# Editing a minibinder against a bacterial mitomycin resistance protein

This site on the bacterial mitomycin resistance protein asks a binder to satisfy several kinds of chemistry at once. Exposed backbone groups and charged side chains sit near a hydrophobic patch and a pair of tryptophans, and a small helical protein has to meet them in a single orientation. Nothing here is measured at the bench: all structures and outcomes are computed predictions.

Target sequence: MKKATTASDAIHLEQIPNIGKSVANDLRLIGITKPIQLRGKDPLKLYQKINIVTRTHHDPCLLDTFMAAVDFMNGGRPKPWWKFTERRKGIR

Starting binder, 91 residues: GPSVEELEERAAEIISRGSRFDKEELKEVLEELFRRKGVSGAFSDYLEELVEETADAVAFAEDLKAAIEYYADEIGGEVARRLARAVEAAV

Predicted complex (target, then binder):
């Protein structure tokens, strides 16, 4: 599936940079089925919710991926998830 | 199935083929290795995207090395260093 370059081009979850089949399925488990639903969301709350729903403590890469996805849907340029690792480590 | 050590050795062997290593083969080995380490499917999604978007093994290796270094805490420092070192040697 071709990746979107802007938020307005993203119709399906897997078009969001860094989001493929696995993360898209995770998002669906917590009620996020379309990219627009990520606009304005708190990535930490999404991460916490998926951990609860799946009864799994996911590694922080998933949180970084959510940070990148929300940033993209808020109007940011495409960036790899690992650009957000240091931002995540600053969360208190 | 193969052990974590066998998967690490296979990854290093694939990378040792230099600029012509098979991105898809390495991706499959790394996906299984990271799954064994408890890494979420987000890393697998990224690897799949990286294989499709990089032009050649060198570009793939450089981006992979960066991702591995950022993920070192999650996969274990020794594993990350071995893979990053192997990638450096291949480029």
């Amino acid at each position: 599936m071709k990746k979107a370059t802007t938020a307005s081009d993203a119709i399906h979850l897997e078009q969001i940079p860094n989001i493929g089949k696995s993360v898209a399925n995770d998002l669906r488990l917590i009620g996020i089925t379309k990219p627009i639903q990520l606009r304005g969301k708190d990535p930490l709350k999404l991460y916490q919710k998926i951990n609860i729903v799946t009864r799994t403590h996911h590694d922080p890469c998933l949180l970084d991926t959510f940070m990148a996805a929300v940033d993209f849907m808020n109007g940011g340029r495409p960036k790899p998830w690992w650009k957000f690792t240091e931002r995540r480590k600053g969360i208190r | 199935g193969p052990s974590v050590e066998e998967l690490e050795e296979r990854a290093a062997e694939i990378i040792s083929r230099g600029s012509r290593f098979d991105k898809e083969e390495l991706k499959e080995v790394l996906e299984e290795l990271f799954r064994r380490k408890g890494v979420s499917g987000a890393f697998s999604d990224y690897l799949e995207e990286l294989v499709e978007e990089t032009a050649d093994a060198v570009a793939f290796a450089e981006d992979l090395k960066a991702a591995i270094e950022y993920y070192a805490d999650e996969i274990g420092g020794e594993v990350a260093r071995r893979l990053a070192r192997a990638v450096e040697a291949a480029v």

The binder faces the site with helices 3 and 4 and the loop before helix 3, where its S40 hydrogen-bonds to target D59. Each trial edits the current lead, initially the starting binder, and is compared with it. Residues belong to the binder unless marked as the target's.

## Trial 1: A42→S + Y70→F + E74→D

A42 on helix 3 rests against target C61 and L62. On helix 4, Y70 lies on target W82 and T85, while E74 touches target P60 and forms a salt bridge with target R88. The result is a large predicted loss, with no reliable placement of the binder. A hydroxyl in a hydrophobic spot, a missing tyrosine hydroxyl or a shortened acid could each contribute.

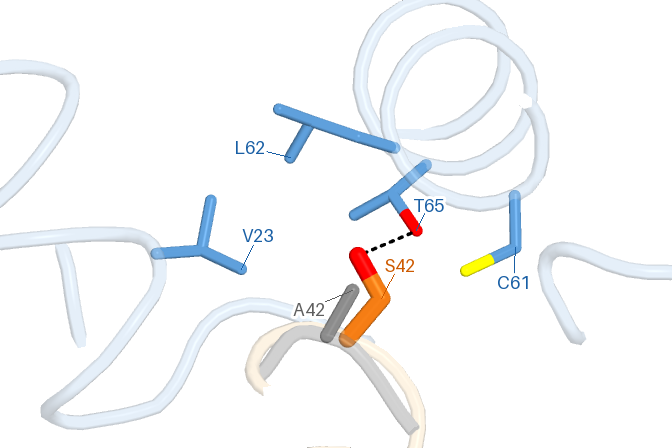
A42→S beside target V23, C61, L62 and T65, with the old side chain gray, the new one orange and target residues blue. In every panel, a dashed line is a polar contact in that particular model; only those that persist from model to model count as bonds in the text.

## Trial 2: D45→E + E49→Y + E74→D

On helix 3, D45 hydrogen-bonds to the backbone of target G20, S22 and V23. E49 bonds to the backbone of target N18 and pairs with target K3, and E74 reaches target P60 and R88. A large predicted loss follows, and the docking becomes uncertain. Changing the reach or charge of these acids plausibly disrupts their polar contacts, though no single edit can be blamed.

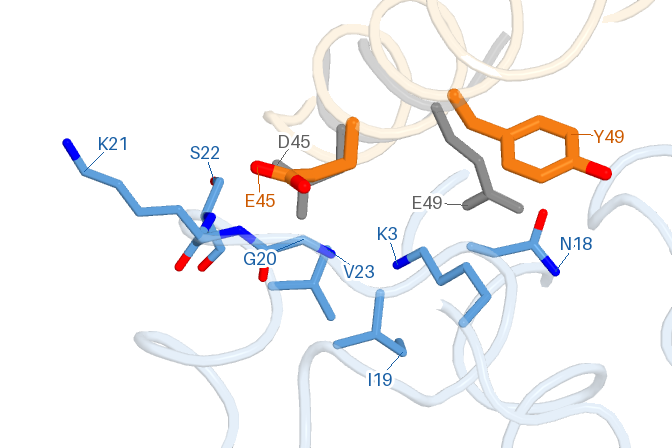
D45→E and E49→Y overlaid on the current lead's pose, near target K3, N18, G20, S22 and V23.

## Trial 3: Y46→D + E53→G + A66→L

Y46 on helix 3 lies against target W81 and W82 and hydrogen-bonds to the latter. E53 grazes target K3, and A66 on helix 4 touches target W82. The predicted loss is large, leaving no dependable pose. Aspartate is a poor substitute for a ring against tryptophans, but glycine may also loosen the helix, and leucine may crowd the interface.

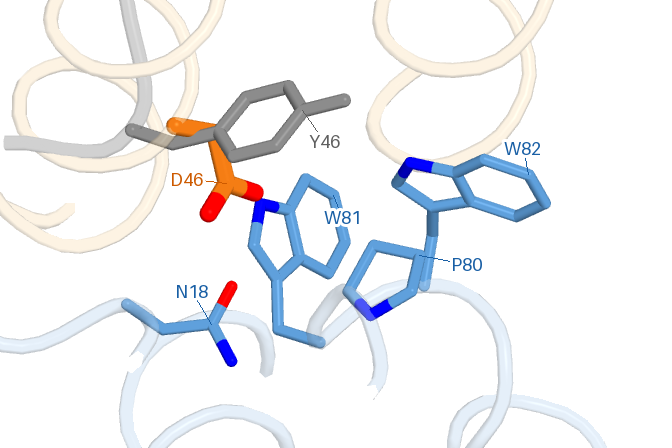
Y46→D overlaid on the current lead's pose, near target N18, P80, W81 and W82.

## Trial 4: D45→Y

D45 nestles against target G20 and S22, bonding to their backbone and that of target V23. This edit alone brings a large predicted loss and an unresolved binding mode. A target helix begins here, exposing backbone NH groups that a compact carboxylate can cap. Tyrosine probably has neither the shape nor the charge to do so.

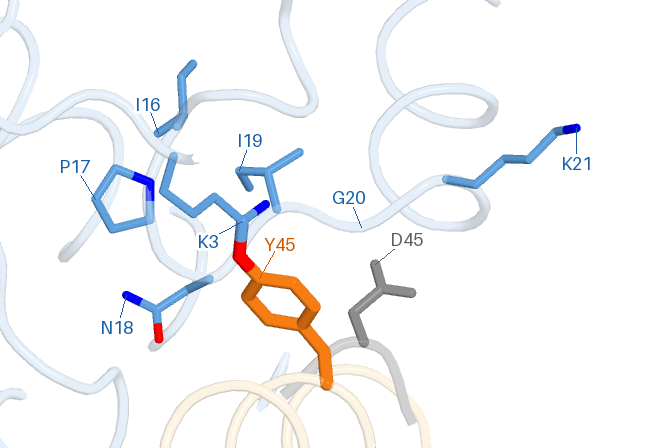
D45→Y beside the target stretch from I16 to K21 and target K3.

## Trial 5: G41→R

G41, at the start of helix 3, just brushes target S22. Arginine gives a clear predicted loss, and the complex no longer has a trustworthy geometry. The contacts explain little, although a long side chain may lack room here.

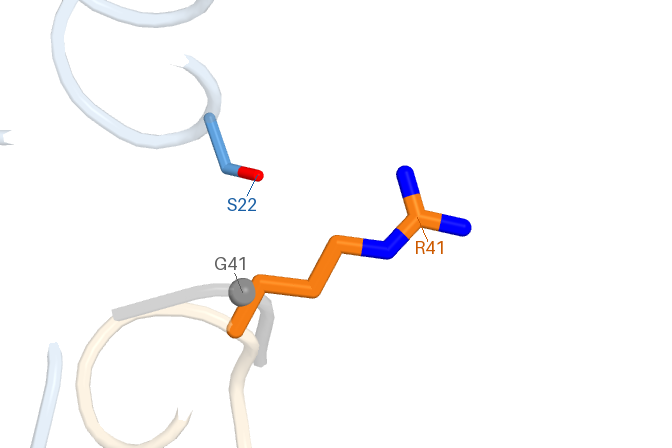
G41→R beside target S22.

## Trial 6: D45→Y + E49→Y + E74→H

D45 and E49 hold the backbone between target N18 and V23, E49 also pairs with target K3, and E74 meets target P60 and R88. Replacing them produces a large predicted loss, with no credible docking. D45→Y is damaging by itself, so this says little about the other two edits.

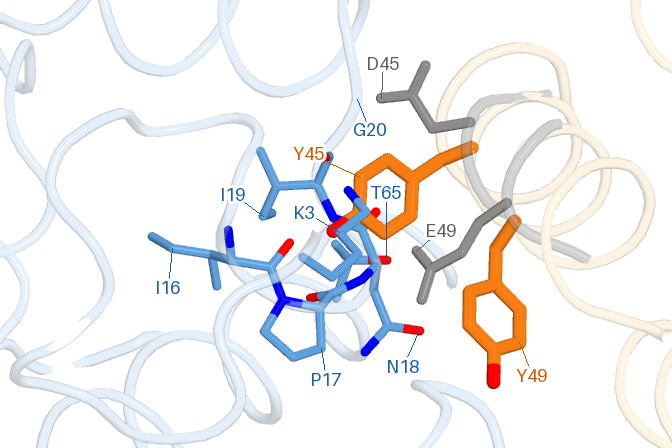
D45→Y and E49→Y overlaid on the current lead's pose, near target K3, P17, N18, I19 and G20.

## Trial 7: Y71→M

Y71 on helix 4 sits against target C61 and W81 and hydrogen-bonds to target D59. Methionine delivers a large predicted gain, and this variant becomes the current lead. M71 keeps the contacts with target C61 and W81 but gives up the hydrogen bond, while binder D63 now meets target W82. A flexible nonpolar chain probably fits better than the rigid ring, letting helix 4 settle against the tryptophans.

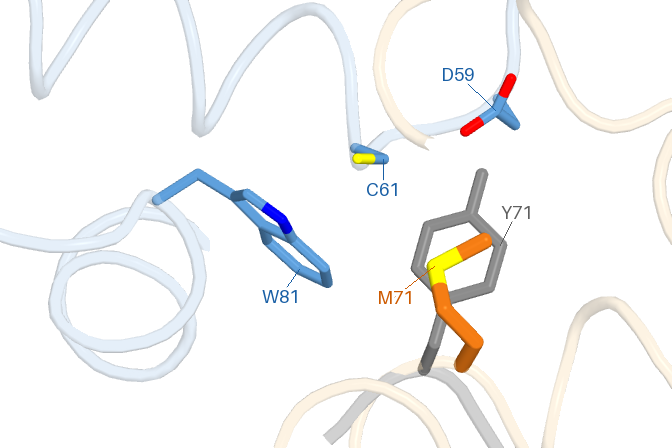
Y71→M beside target D59, C61 and W81.

## Trial 8: E74→D

In the current lead, E74 leans on target P60. Shortening it by a methylene causes a large predicted loss. D74 only skims target D59 and P60. It likely offers the proline less nonpolar surface while keeping its charge near the target's acid.

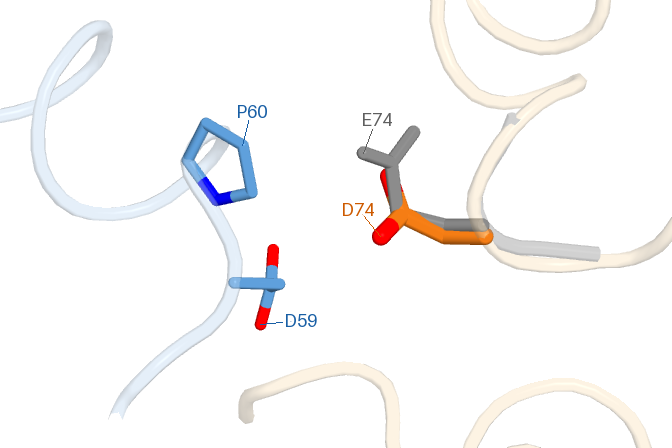
E74→D beside target D59 and P60.

## Trial 9: A67→M + D73→E + E74→A

On helix 4, A67 lightly touches target W81 and W82, D73 has no lasting target partner, and E74 meets target P60. Together the edits amount to a large predicted loss. M67 presses against both tryptophans and E73 forms a salt bridge with target K89, but A74 only grazes target D59. Target C61 gains binder F43 and loses A42 and M71, and D63 leaves target W82. The new contacts may come at the cost of a shifted fit.

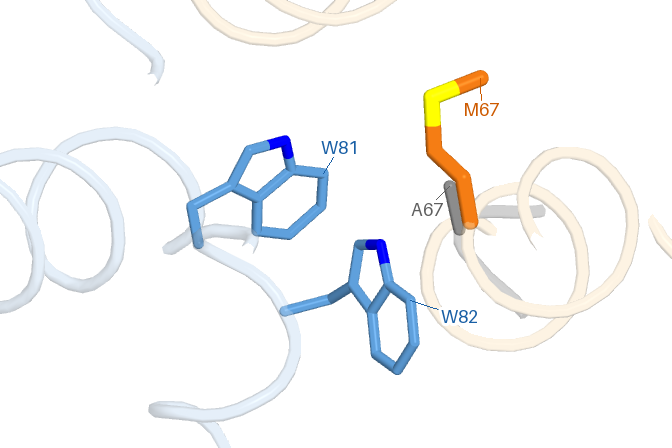
A67→M beside target W81 and W82.

## Trial 10: Y46→R + E49→A + A67→T

Y46 covers target P80, W81 and W82. E49 engages target K3, P17 and N18, and A67 brushes the tryptophans. Here the predicted loss is large, and the binder finds no convincing position. Removing both the aromatic ring and the partner of target K3 is a plausible cause, though threonine's share is unknown.

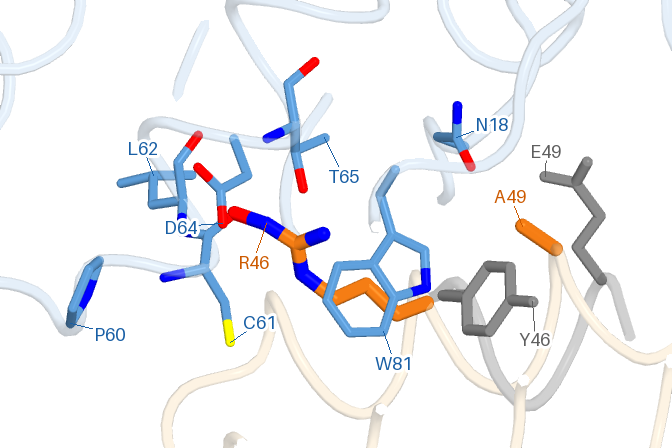
Y46→R and E49→A with target N18, P60, C61, L62, T65 and W81.

## Trial 11: F43→P + Y70→A + D73→E

F43 on helix 3 touches target W81, Y70 spans target W81, W82 and T85, and D73 has no persistent contact. The combination yields a large predicted gain, and all three edits join Y71→M in the current lead.

P43 lies against target C61, A70 keeps target W81 and T85, and E73 only just reaches target K89. A42 shifts from target C61 to T65, and E74 picks up target C61 as M71 lets it go. Removing two bulky rings may let the helices seat more closely, and proline is usually tolerated in a helix's first turn. Which edit matters most remains open.

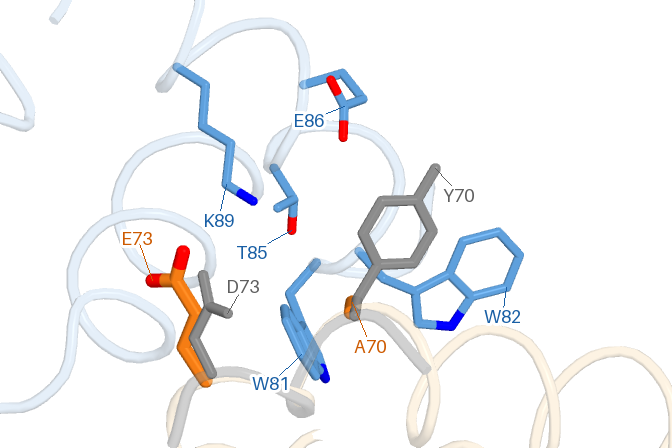
Y70→A and D73→E beside target W81, W82, T85, E86 and K89.

## Trial 12: D63→Q

D63 on helix 4 rests on target W82. The prediction is essentially unchanged, so the current lead stays. Q63 keeps that contact, and A70 also reaches target W82. The negative charge appears dispensable here.

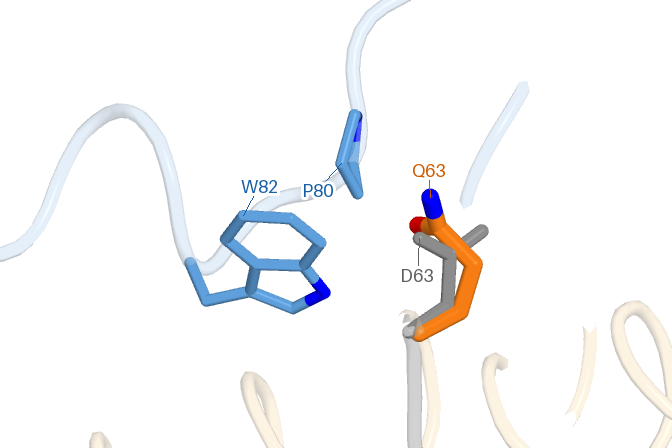
D63→Q beside target P80 and W82.

## Trial 13: K27→A + D63→Q + A67→M

K27 on helix 2 has no regular target contact, D63 meets target W82, and A67 skims target W81 and W82. There is no appreciable predicted gain or loss, and the edits are not kept. M67 lies against both tryptophans, P43 gains target W81 and M71 regains target C61. However, Q63 draws back and A70 loses target W81, so the changes may offset one another.

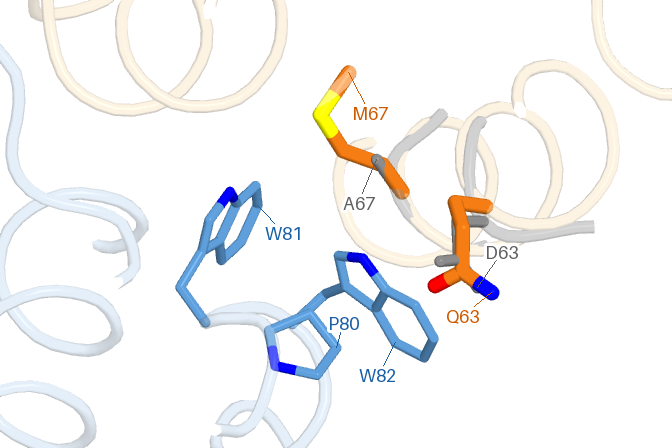
A67→M and D63→Q beside target P80, W81 and W82.

## Trial 14: A70→L

A70 sits against target W81 and T85. With leucine comes a large predicted loss and no well-defined pose. Earlier leads accommodate tyrosine here, so size is not the whole explanation; the present arrangement may leave no room for a branched side chain.

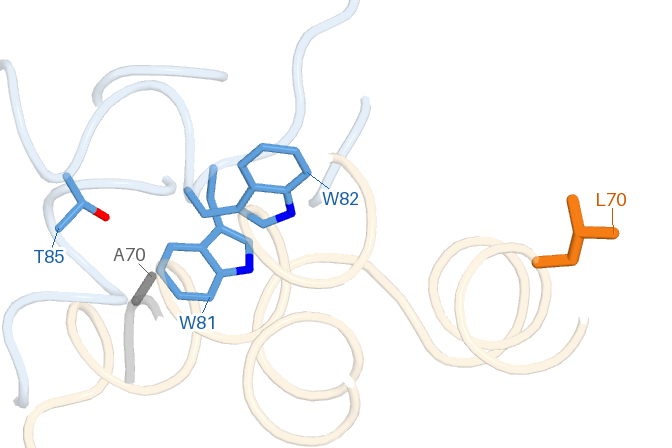
A70→L overlaid on the current lead's pose, near target W81, W82 and T85.

## Trial 15: E74→H

E74 now runs along target D59, P60 and C61. Histidine leads to a large predicted loss, and the binder's placement becomes unreliable. A rigid ring probably cannot follow this surface as glutamate's flexible chain does.

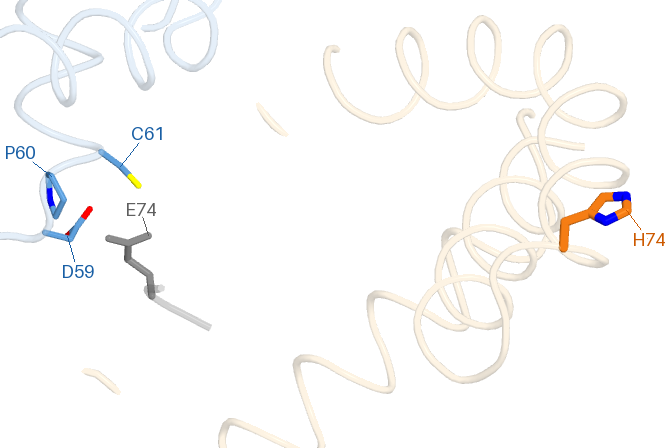
E74→H overlaid on the current lead's pose, near target D59, P60 and C61.

## Trial 16: D63→Q + E74→A + A86→E

D63 touches target W82, E74 lines target D59 through C61, and A86 on helix 5 makes no sustained contact. The predicted outcome is level with the current lead, which is retained. Q63 still meets target W82, while A74 keeps only target D59. E73 forms a salt bridge with target R88, S40 gains target L62 and A70 gains target W82, though E49 loses target P17. Glutamate at 74 is thus replaceable in this combination, perhaps because other contacts compensate.

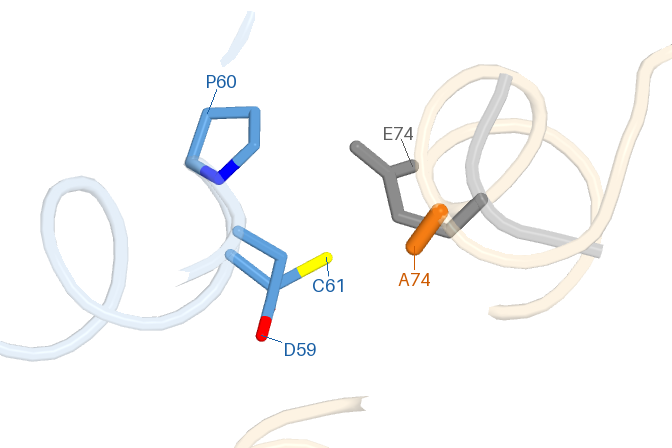
E74→A beside target D59, P60 and C61.

## Trial 17: E24→R + A70→F + E74→V

E24 on helix 2 has no consistent target partner, A70 meets target W81 and T85, and E74 lies along target D59 through C61. The variant shows a large predicted loss. F70 touches target W82 and T85 but not W81, V74 misses target C61, and D63 loses target W82. The ring may push helix 4 out of position, although valine or the distant arginine could contribute.

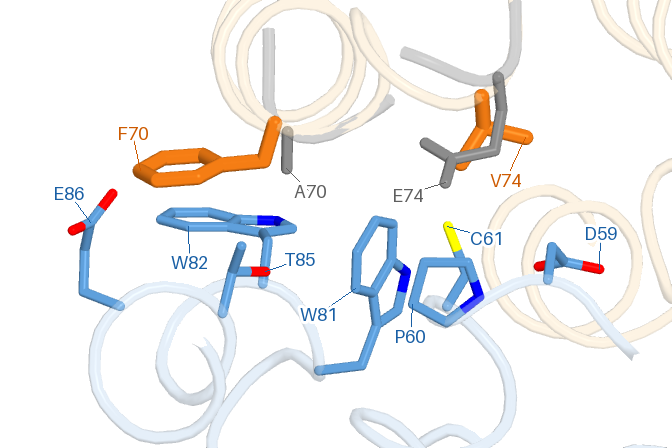
A70→F and E74→V beside target D59, P60, C61, W81, W82 and T85.

## Trial 18: E74→D

E74 contacts target D59, P60 and C61, a broader footprint than it has in trial 8. Aspartate gives a clear predicted loss. D74 forfeits that packing and places its carboxylate close to target D59. Repulsion between like charges would help explain why aspartate fares poorly while the smaller, neutral alanine can be tolerated.

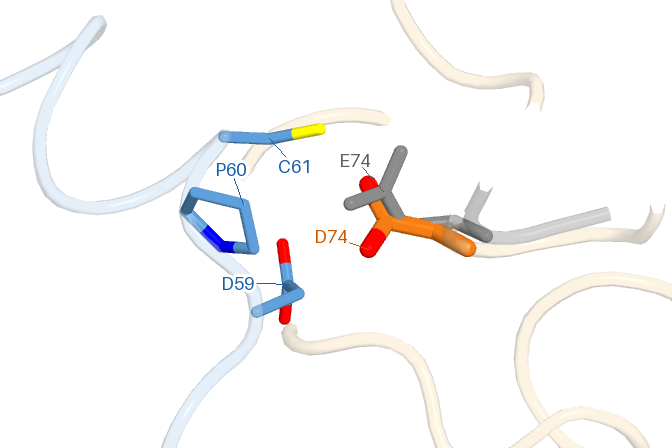
E74→D beside target D59, P60 and C61.

## Trial 19: V39→T + G41→T + E74→L

V39, in the loop, grazes target D59. G41 brushes target S22 and V23, and E74 spans target D59 through C61. These edits end in a large predicted loss. T39 stays peripheral, T41 presses on target S22, and L74 retains only target D59. D45 gains packing with target V23 and A70 with target W82, but A42 loses target T65. Added bulk at 41 or a poorer fit at 74 could be responsible.

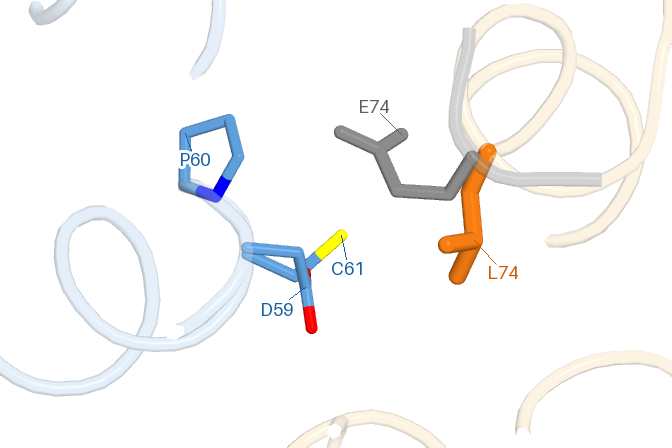
E74→L beside target D59, P60 and C61.

## The final design

The best design is the lead from trial 11, carrying F43→P + Y70→A + Y71→M + D73→E. It represents a large predicted gain over the start, and its interface is modelled with confidence.

Final sequence: GPSVEELEERAAEIISRGSRFDKEELKEVLEELFRRKGVSGAPSDYLEELVEETADAVAFAEDLKAAIEAMAEEIGGEVARRLARAVEAAV

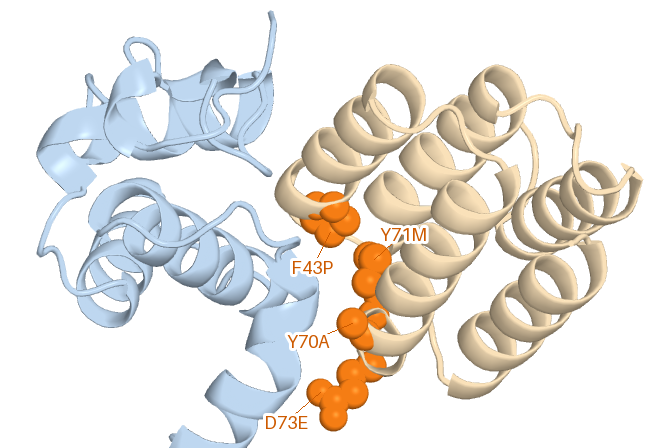
The final complex, with the target pale blue, the binder pale orange and side chains that differ from the start shown as orange spheres.

## What this target wants

The predictions favor a short acid at binder position 45 to cap the backbone of target G20, S22 and V23. E49 adds bonds to target K3 and N18, and Y46 covers target P80, W81 and W82, though both are changed only alongside other edits. S40, never edited, holds target D59.

Around target C61, L62 and the tryptophans, the predictions favor compact or flexible nonpolar side chains: A42, P43, A66, A70 and M71. Methionine at 71 is the one isolated gain, while P43 and A70 are supported as a group with E73. Position 63 accepts aspartate or glutamine, and methionine at 67 shows no net benefit. Glutamate is the best-supported choice at 74, apparently for its fit along target D59, P60 and C61, although alanine is tolerated in one combination.

The edits to avoid, on these predictions, are arginine at 41, tyrosine at 45, leucine at 70, and aspartate or histidine at 74.